Target, a lipocalin-like domain-containing protein from Betaproteobacteria: MLLAGCSDSPGSLEGAWTANGPVPMTITFRPGETEAMGVIEHVDYKTAGDSVEVTYKDGLMKGTSMKYVLVDRNTATNPMLTLHRVH

Starting nanobody, numbered sequentially along the chain: QVQLVESGGGVVQPGRSLRLSCAASGFKLSIYPTGWYRQAPGKQRELVASINIGGIVENYADSVKGRFTISRDNSKNTMYLQMNSLKPEDTAVYYCAKENRGYALPDYYWGQGTQVTVSS

Here is the predicted structure of the unmutated complex.
Amino acid sequence: MLLAGCSDSPGSLEGAWTANGPVPMTITFRPGETEAMGVIEHVDYKTAGDSVEVTYKDGLMKGTSMKYVLVDRNTATNPMLTLHRVH
Amino acid sequence: QVQLVESGGGVVQPGRSLRLSCAASGFKLSIYPTGWYRQAPGKQRELVASINIGGIVENYADSVKGRFTISRDNSKNTMYLQMNSLKPEDTAVYYCAKENRGYALPDYYWGQGTQVTVSS
């Protein structure tokens, strides 16, 4: 019954990552939440294969979803960013 | 260019009220998701209240529901936070925020913040 994938667990995305873009950023995925640039936002995660979809539950990004594809244990991508794991 | 300026903070006793203002320039509040966040000592910024493009209040943090009211006055391009029944736990720097479209991460425009201190 729990094969739907929605949960508070980030799965393989859990932990801290750096993102390279116009401004370098760090994002940390934790159960039920993210922390990025000093801001905590609440999220749900949905894991499907090598992908984790992050959906914002509150804040100014409420209703926004972003799918990350785990290229390997230390690299994840979405259409705009590449994330590299910190440790 | 986008600018947000918070005001109305201060030191008050528990149970009292404050009204915060966020004067916006360089954009119209009515066409972006905007809201209030706060940062308590030793903690990260967290949502207090938000209002969507249509002027509908989308969220209040559970800890402030029934006590705080977000509103805006489009003619003055100003957003407000009415804070009633203040508690010591509400002590924080309060920031207004505007979504900065173009990133997959929360990347907001912020004001400089206004301090609210609730102590006896």

All structures and binding effects here are model predictions, so experiments might show something different.

## Round 1

Placed in the starting nanobody, p.Glu99Asp and p.Leu105Ile shift predicted binding unfavorably. In CDR3, Glu99 only grazes target Leu60 and Met61, while Leu105 sits against target Met25, Ile27 and Leu81. Isoleucine branches closer to the backbone and may fit that hydrophobic patch less well, but the variant has no reliable pose to check.

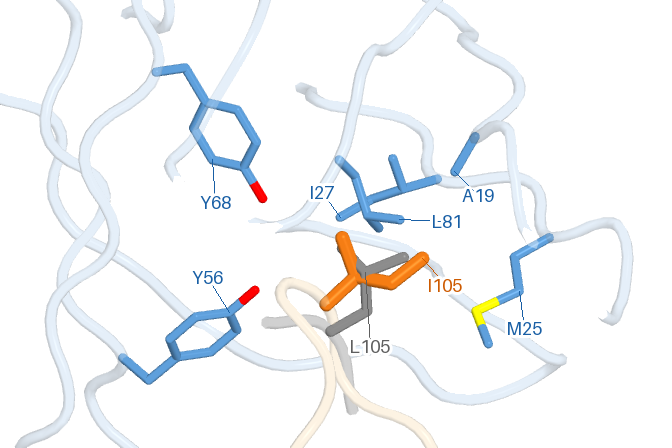
Binder p.Leu105Ile near target Met25, Ile27 and Leu81, with the old side chain gray, the new one orange and target residues blue. Here and below, any dashes link polar atoms that lie close in one sampled model; only those that persist from model to model count as bonds in the text.

## Round 2

As a result of p.Pro33Arg, predicted affinity is lost. Pro33 in CDR1 just brushes target Leu60. The variant, with its long, charged arginine, cannot be placed with confidence, so contacts don't explain the loss. The starting design remains the running best.

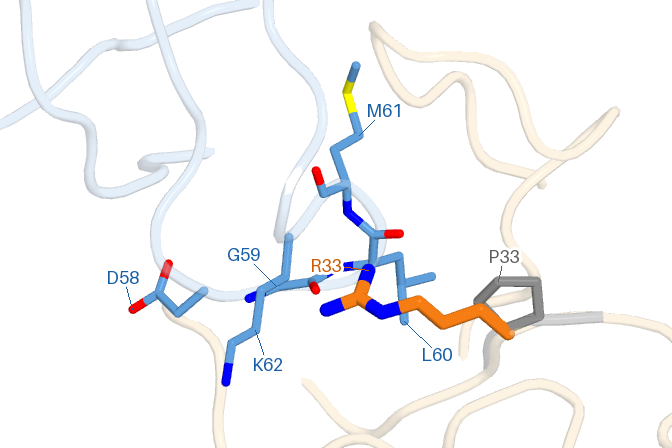
Binder p.Pro33Arg laid onto the earlier design's pose, near target Leu60 and Lys62.

## Round 3

With p.Ile53Pro and p.Glu99Pro, the binder is predicted to grip the target far better. Position 53 in CDR2 has no lasting contact before or after, but Pro99 now rests on target Leu60. Binder Asp107 also gains target Met37, while Arg45 loses target Val39 and Pro106 loses target Tyr56.

Proline at 99 removes a charge beside a hydrophobic surface and may stiffen CDR3, though either substitution could be responsible. Both carry forward.

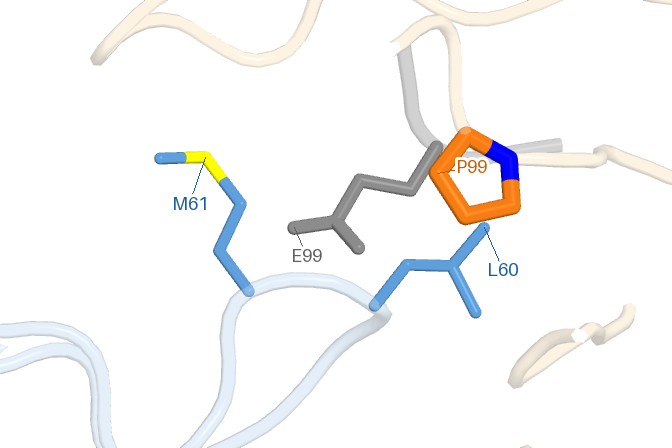
Binder p.Glu99Pro beside target Leu60 and Met61.

## Round 4

Adding p.Glu58Thr and p.Ala104Gly to the running best shifts modelled binding very unfavorably. Binder Glu58 has a salt bridge and a backbone hydrogen bond to target Lys62, and threonine keeps neither. Gly104 trades alanine's packing against target Met66 and Leu81 for a backbone hydrogen bond to target Asn78. Binder Leu47 and Asn59 also leave target Asp58. New packing by binder Pro106 and Tyr108 apparently cannot cover these losses.

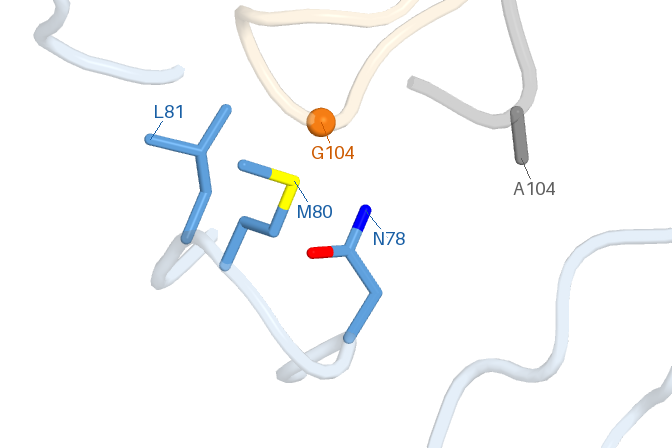
Binder p.Ala104Gly near target Asn78, Met80 and Leu81, with the old binder laid onto the new pose.

## Round 5

After p.Lys98Leu and p.Ala104Met, much predicted affinity is lost. Binder Lys98 hardly reaches target Leu60, whereas Ala104 tucks against target Met66 and Leu81. Methionine suits those neighbors chemically but may be too long. With no dependable pose, that remains a guess.

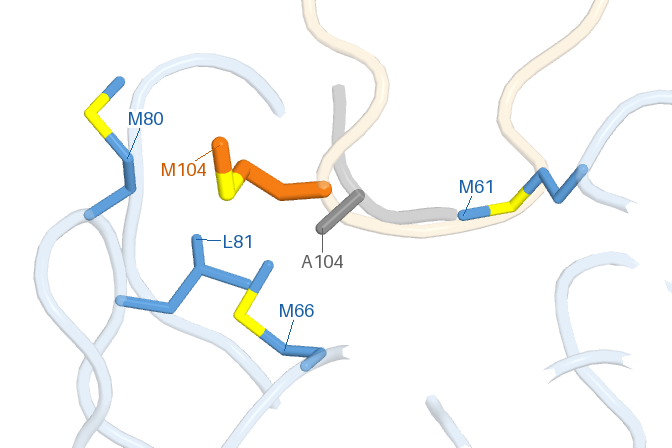
Binder p.Ala104Met among target Met61, Met66, Met80 and Leu81.

## Round 6

With p.Thr34Tyr and p.Ala104Trp, the expected grip is far worse. Both put large rings in place of small side chains, one at the edge of target Leu60 and the other against target Met66 and Leu81. Crowding is plausible, but the variant's placement is too uncertain to tell.

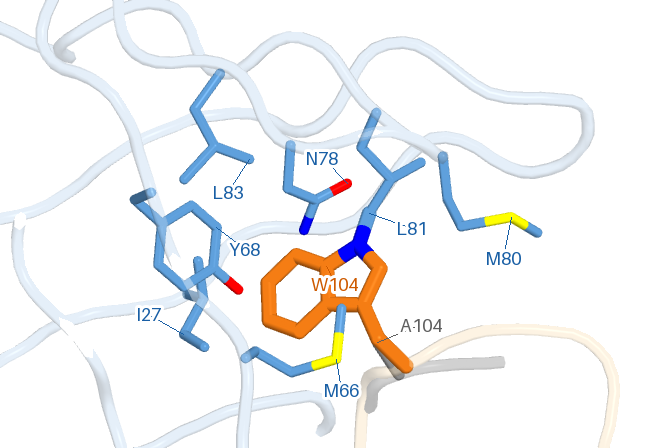
Binder p.Ala104Trp near target Met66, Tyr68 and Leu81.

## Round 7

In the running best, p.Glu58Ile and p.Ala104Gly shift computed binding sharply for the worse. Ile58 lies against target Lys62 but cannot pair with its charge. Gly104 gives up target Met66 and Leu81 and only skims target Tyr56, Met61 and Thr64. Binder Leu105 loses target Ile27, and Leu47 and Asn59 again lose target Asp58. As in round 4, the missing charge, the missing methyl or both could be responsible.

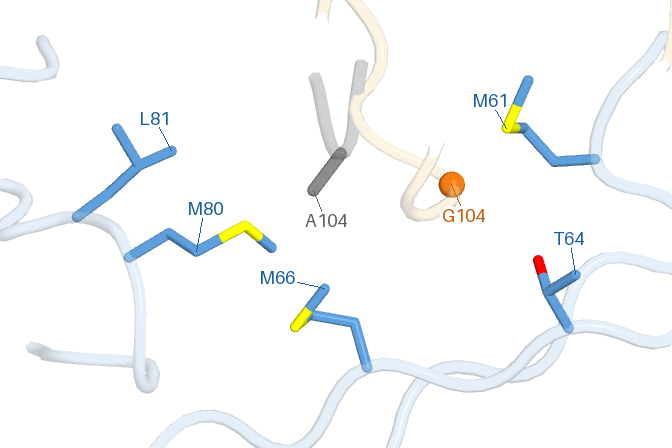
Binder p.Ala104Gly near target Met61, Thr64, Met66 and Leu81.

## Round 8

Together, p.Ala104Trp and p.Pro106Arg cost a great deal of predicted affinity. Trp104 finds target Met66 and Met80. Arg106 forms a salt bridge with target Glu41 and meets target Tyr56 and Met61, but lacks proline's contacts with target Ala36 and Val39. Binder Glu58 loses its salt bridge to target Lys62, and Tyr108 loses target Met61. The compact original residues probably let the loop seat better.

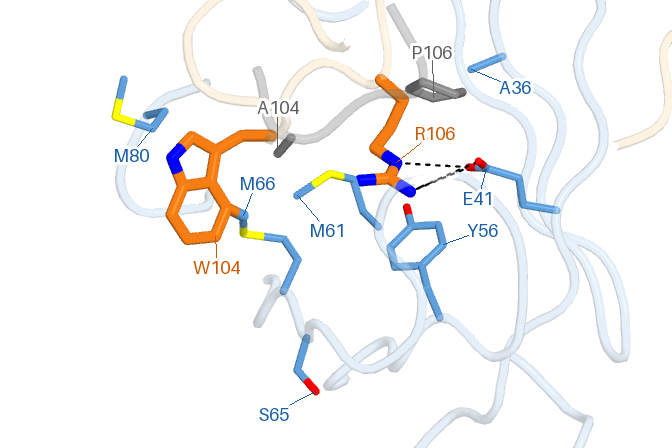
Binder p.Ala104Trp and p.Pro106Arg with target Glu41, Tyr56, Met66 and Met80.

## Round 9

With p.Ile31Leu and p.Leu105Ile, the modelled grip is worse. Position 31 has no stable contact either way, and Ile105 touches target Met25 and Ile27 just as leucine does. The neighbors shift, however: despite some new packing, binder Pro106 loses target Glu41 and Asp107 loses target Met37. The changed branching may nudge the loop, though its effect isn't isolated.

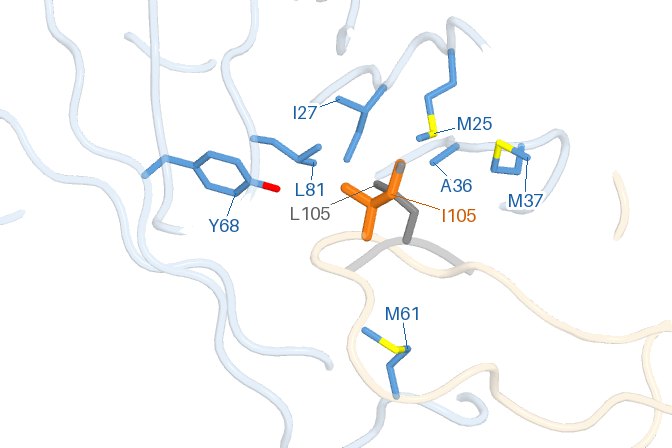
Binder p.Leu105Ile near target Met25, Ile27 and Met37.

## Round 10

Introducing p.Asn59Phe and p.Gly102Arg moves predicted binding in an unfavorable direction. Phe59 drops asparagine's contact with target Asp58, and Arg102 adds only a glancing touch on target Met80. In the framework, Leu47 also leaves target Asp58, while Tyr37 loses target Val39 and its hydrogen bond to target Glu41. A small polar residue may suit the target aspartate better than a nonpolar ring.

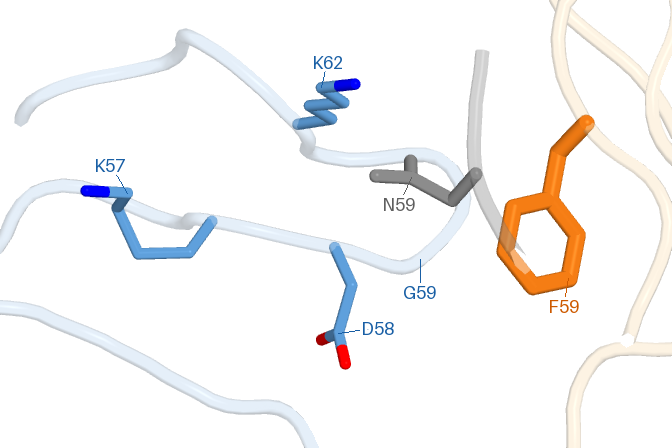
Binder p.Asn59Phe near target Asp58, Gly59 and Lys62.

## Round 11

As a result of p.Ala104Leu and p.Tyr108Arg, computed affinity falls steeply. Binder Tyr108 both hydrogen bonds to target Glu41 and lies against target Leu60 and Met61. Arginine could pair with the acid but would be a poor replacement for the ring, and Leu104 may crowd target Met66 and Leu81. No trustworthy pose is available to test either idea.

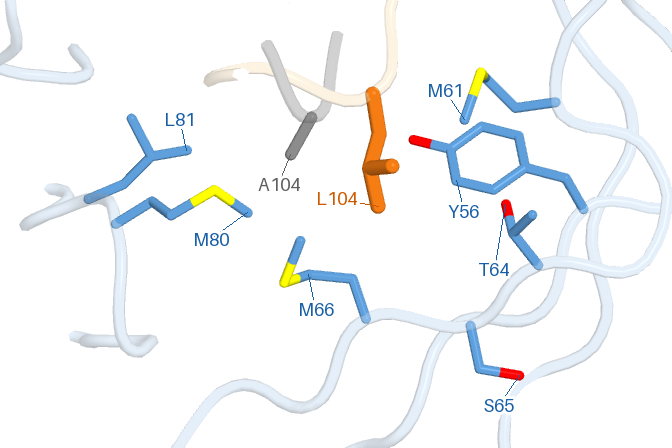
Binder p.Ala104Leu near target Met61, Met66 and Leu81.

## Round 12

With p.Val57Pro and p.Tyr103Trp, the binder is expected to grip better. Tyr103 scarcely reaches target Met80, while the larger Trp103 settles against it, and aromatic rings generally pair well with methionine. Position 57 makes no steady contact in either form, but its neighbor Glu58 swaps a backbone hydrogen bond to target Lys62 for packing. Either substitution may contribute, and both join the running best.

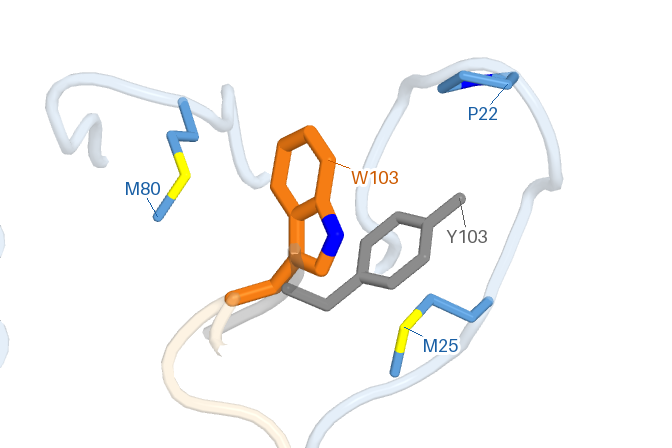
Binder p.Tyr103Trp with target Pro22, Met25 and Met80.

## Round 13

Placed in the running best, p.Trp103Ser and p.Ala104Gly shift predicted binding very unfavorably. Ser103 contacts target Met25 instead of Met80. Gly104 bonds through its backbone to target Asn78, giving up alanine's backbone hydrogen bond to target Tyr56 and its packing against Met66. Some contacts form elsewhere, but binder Glu58 loses its salt bridge, Tyr37 its packing with target Glu41, and Glu46 its contact with target Ile40. Glycine at 104 recurs in these large losses, which casts suspicion on it.

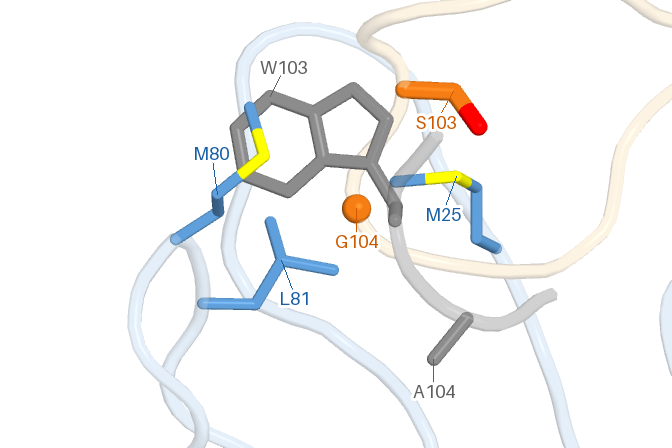
Binder p.Trp103Ser and p.Ala104Gly near target Met25, Met80 and Leu81, with the old binder laid onto the new pose.

## Round 14

As a result of p.Pro33Arg, predicted affinity is gained. Where proline only brushes target Leu60, Arg33 lies along target Leu60 and Lys62 and hydrogen bonds to the lysine's backbone. This seems to outweigh binder Glu58 losing its packing and salt bridge there, and Arg33 carries forward.

The same substitution loses in round 2, so its value evidently depends on changes adopted since, though the contacts don't show which.

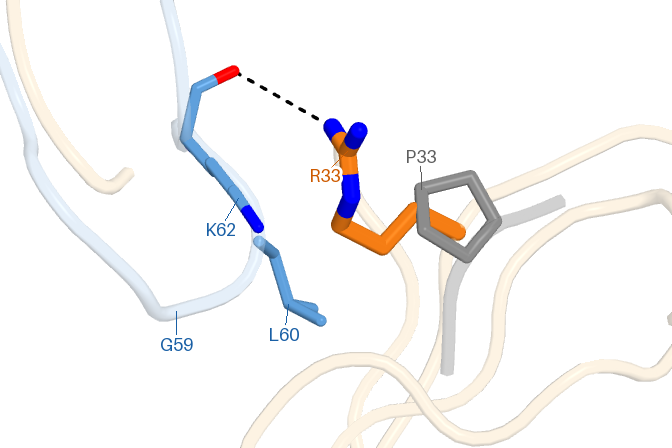
Binder p.Pro33Arg beside target Gly59, Leu60 and Lys62.

## Round 15

With p.Gly35Asn and p.Asn59Gln, the computed grip is far worse. Binder Gly35 lies at the fringe of target Leu60, and Asn59 touches target Asp58 and now hydrogen bonds to target Lys62. A side chain at 35 may not fit, or glutamine may overshoot that bond. The variant's pose is too doubtful to say.

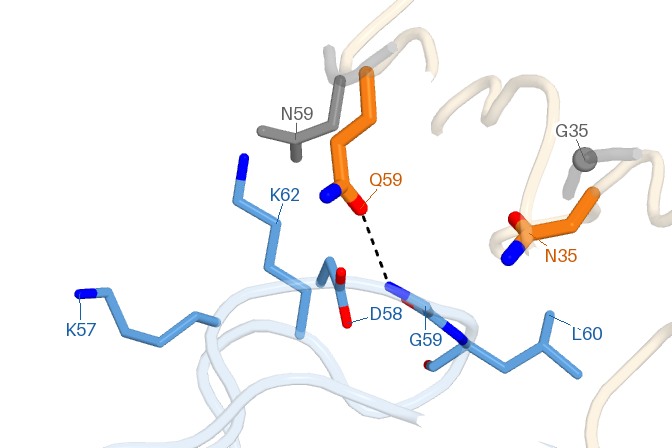
Binder p.Gly35Asn and p.Asn59Gln near target Asp58, Leu60 and Lys62.

## Round 16

Putting p.Arg33Pro and p.Thr34Met into the running best shifts modelled binding unfavorably. Arginine's contacts disappear, as does the hydrogen bond from binder Asn59 to target Lys62, although Glu58 recovers its salt bridge. Met34, like threonine, only grazes target Leu60. Undoing round 14 is a likely cause, but methionine may contribute.

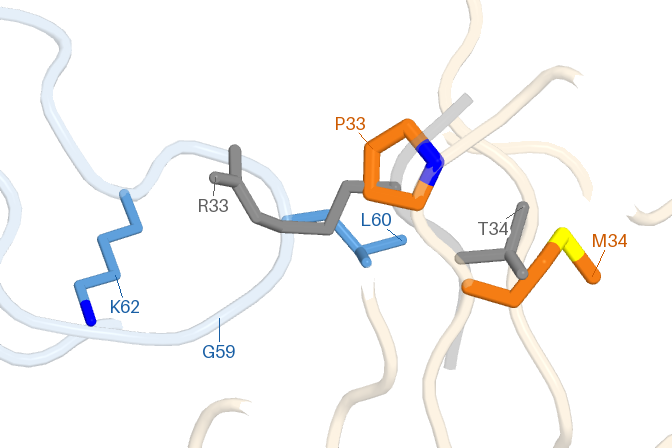
Binder p.Arg33Pro and p.Thr34Met beside target Gly59, Leu60 and Lys62.

## Round 17

After p.Arg33Pro and p.Trp103Ser, predicted affinity is about unchanged. Pro33 again gives up the backbone hydrogen bond, and Ser103 only skims target Met61, Met66 and Met80. Meanwhile, binder Glu58 regains its salt bridge to target Lys62 and Ala104 picks up target Met80. These contacts may compensate, suggesting that neither large side chain is indispensable. The running best stays as it is.

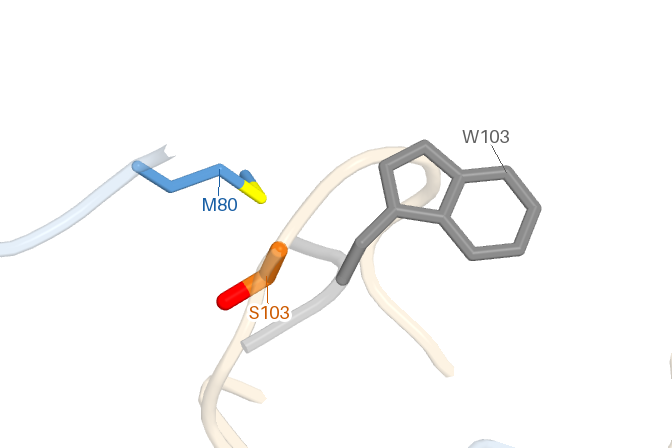
Binder p.Trp103Ser beside target Met80.

## What this target wants

The best design comes from round 14. It carries p.Pro33Arg, p.Ile53Pro, p.Val57Pro, p.Glu99Pro and p.Tyr103Trp, and is predicted to bind far better than the start, with a confidently modelled interface.

Final sequence: QVQLVESGGGVVQPGRSLRLSCAASGFKLSIYRTGWYRQAPGKQRELVASINPGGIPENYADSVKGRFTISRDNSKNTMYLQMNSLKPEDTAVYYCAKPNRGWALPDYYWGQGTQVTVSS

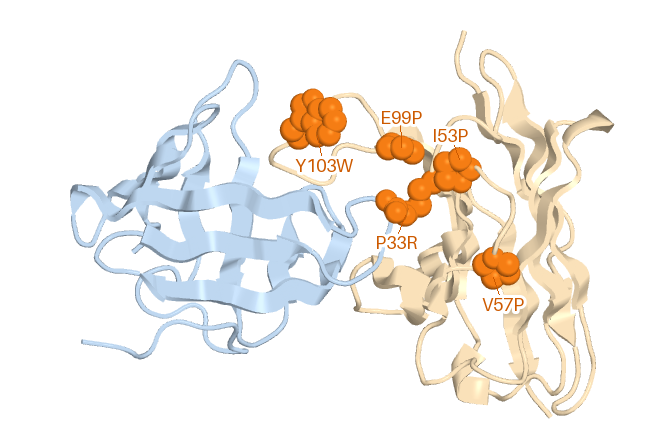
The final complex, with the target pale blue, the binder pale orange and side chains that differ from the start as orange spheres.

The predictions favor a closely fitted, largely hydrophobic CDR3 against a methionine-rich surface. That means alanine at 104 against target Met66, leucine at 105 against target Met25, Ile27 and Leu81, and proline at 106 against target Ala36, Val39, Glu41 and Met61. Binder Tyr108 adds a ring for packing and a hydroxyl for target Glu41. Pro99 on target Leu60 and Trp103 on target Met80 are also favored, though each arrives with a CDR2 proline that may share the credit.

The framework supplies polar anchors, none of them varied here: Tyr37 hydrogen bonds to target Glu41 and the Leu60 backbone, Gln44 to target Glu35, and the Arg45 backbone to target Gly38 and Ile40. Around the target loop from Asp58 to Lys62, the predictions favor a small polar Asn59 and a partner for the lysine, either Glu58 or, in the later background, Arg33.

Above all, the predictions argue against replacing binder Ala104. Every variant with glycine or a bulky residue there fares far worse, although always alongside a second substitution. With the same caveat, they disfavor isoleucine at 105, arginine at 106 or 108, and larger side chains at 59.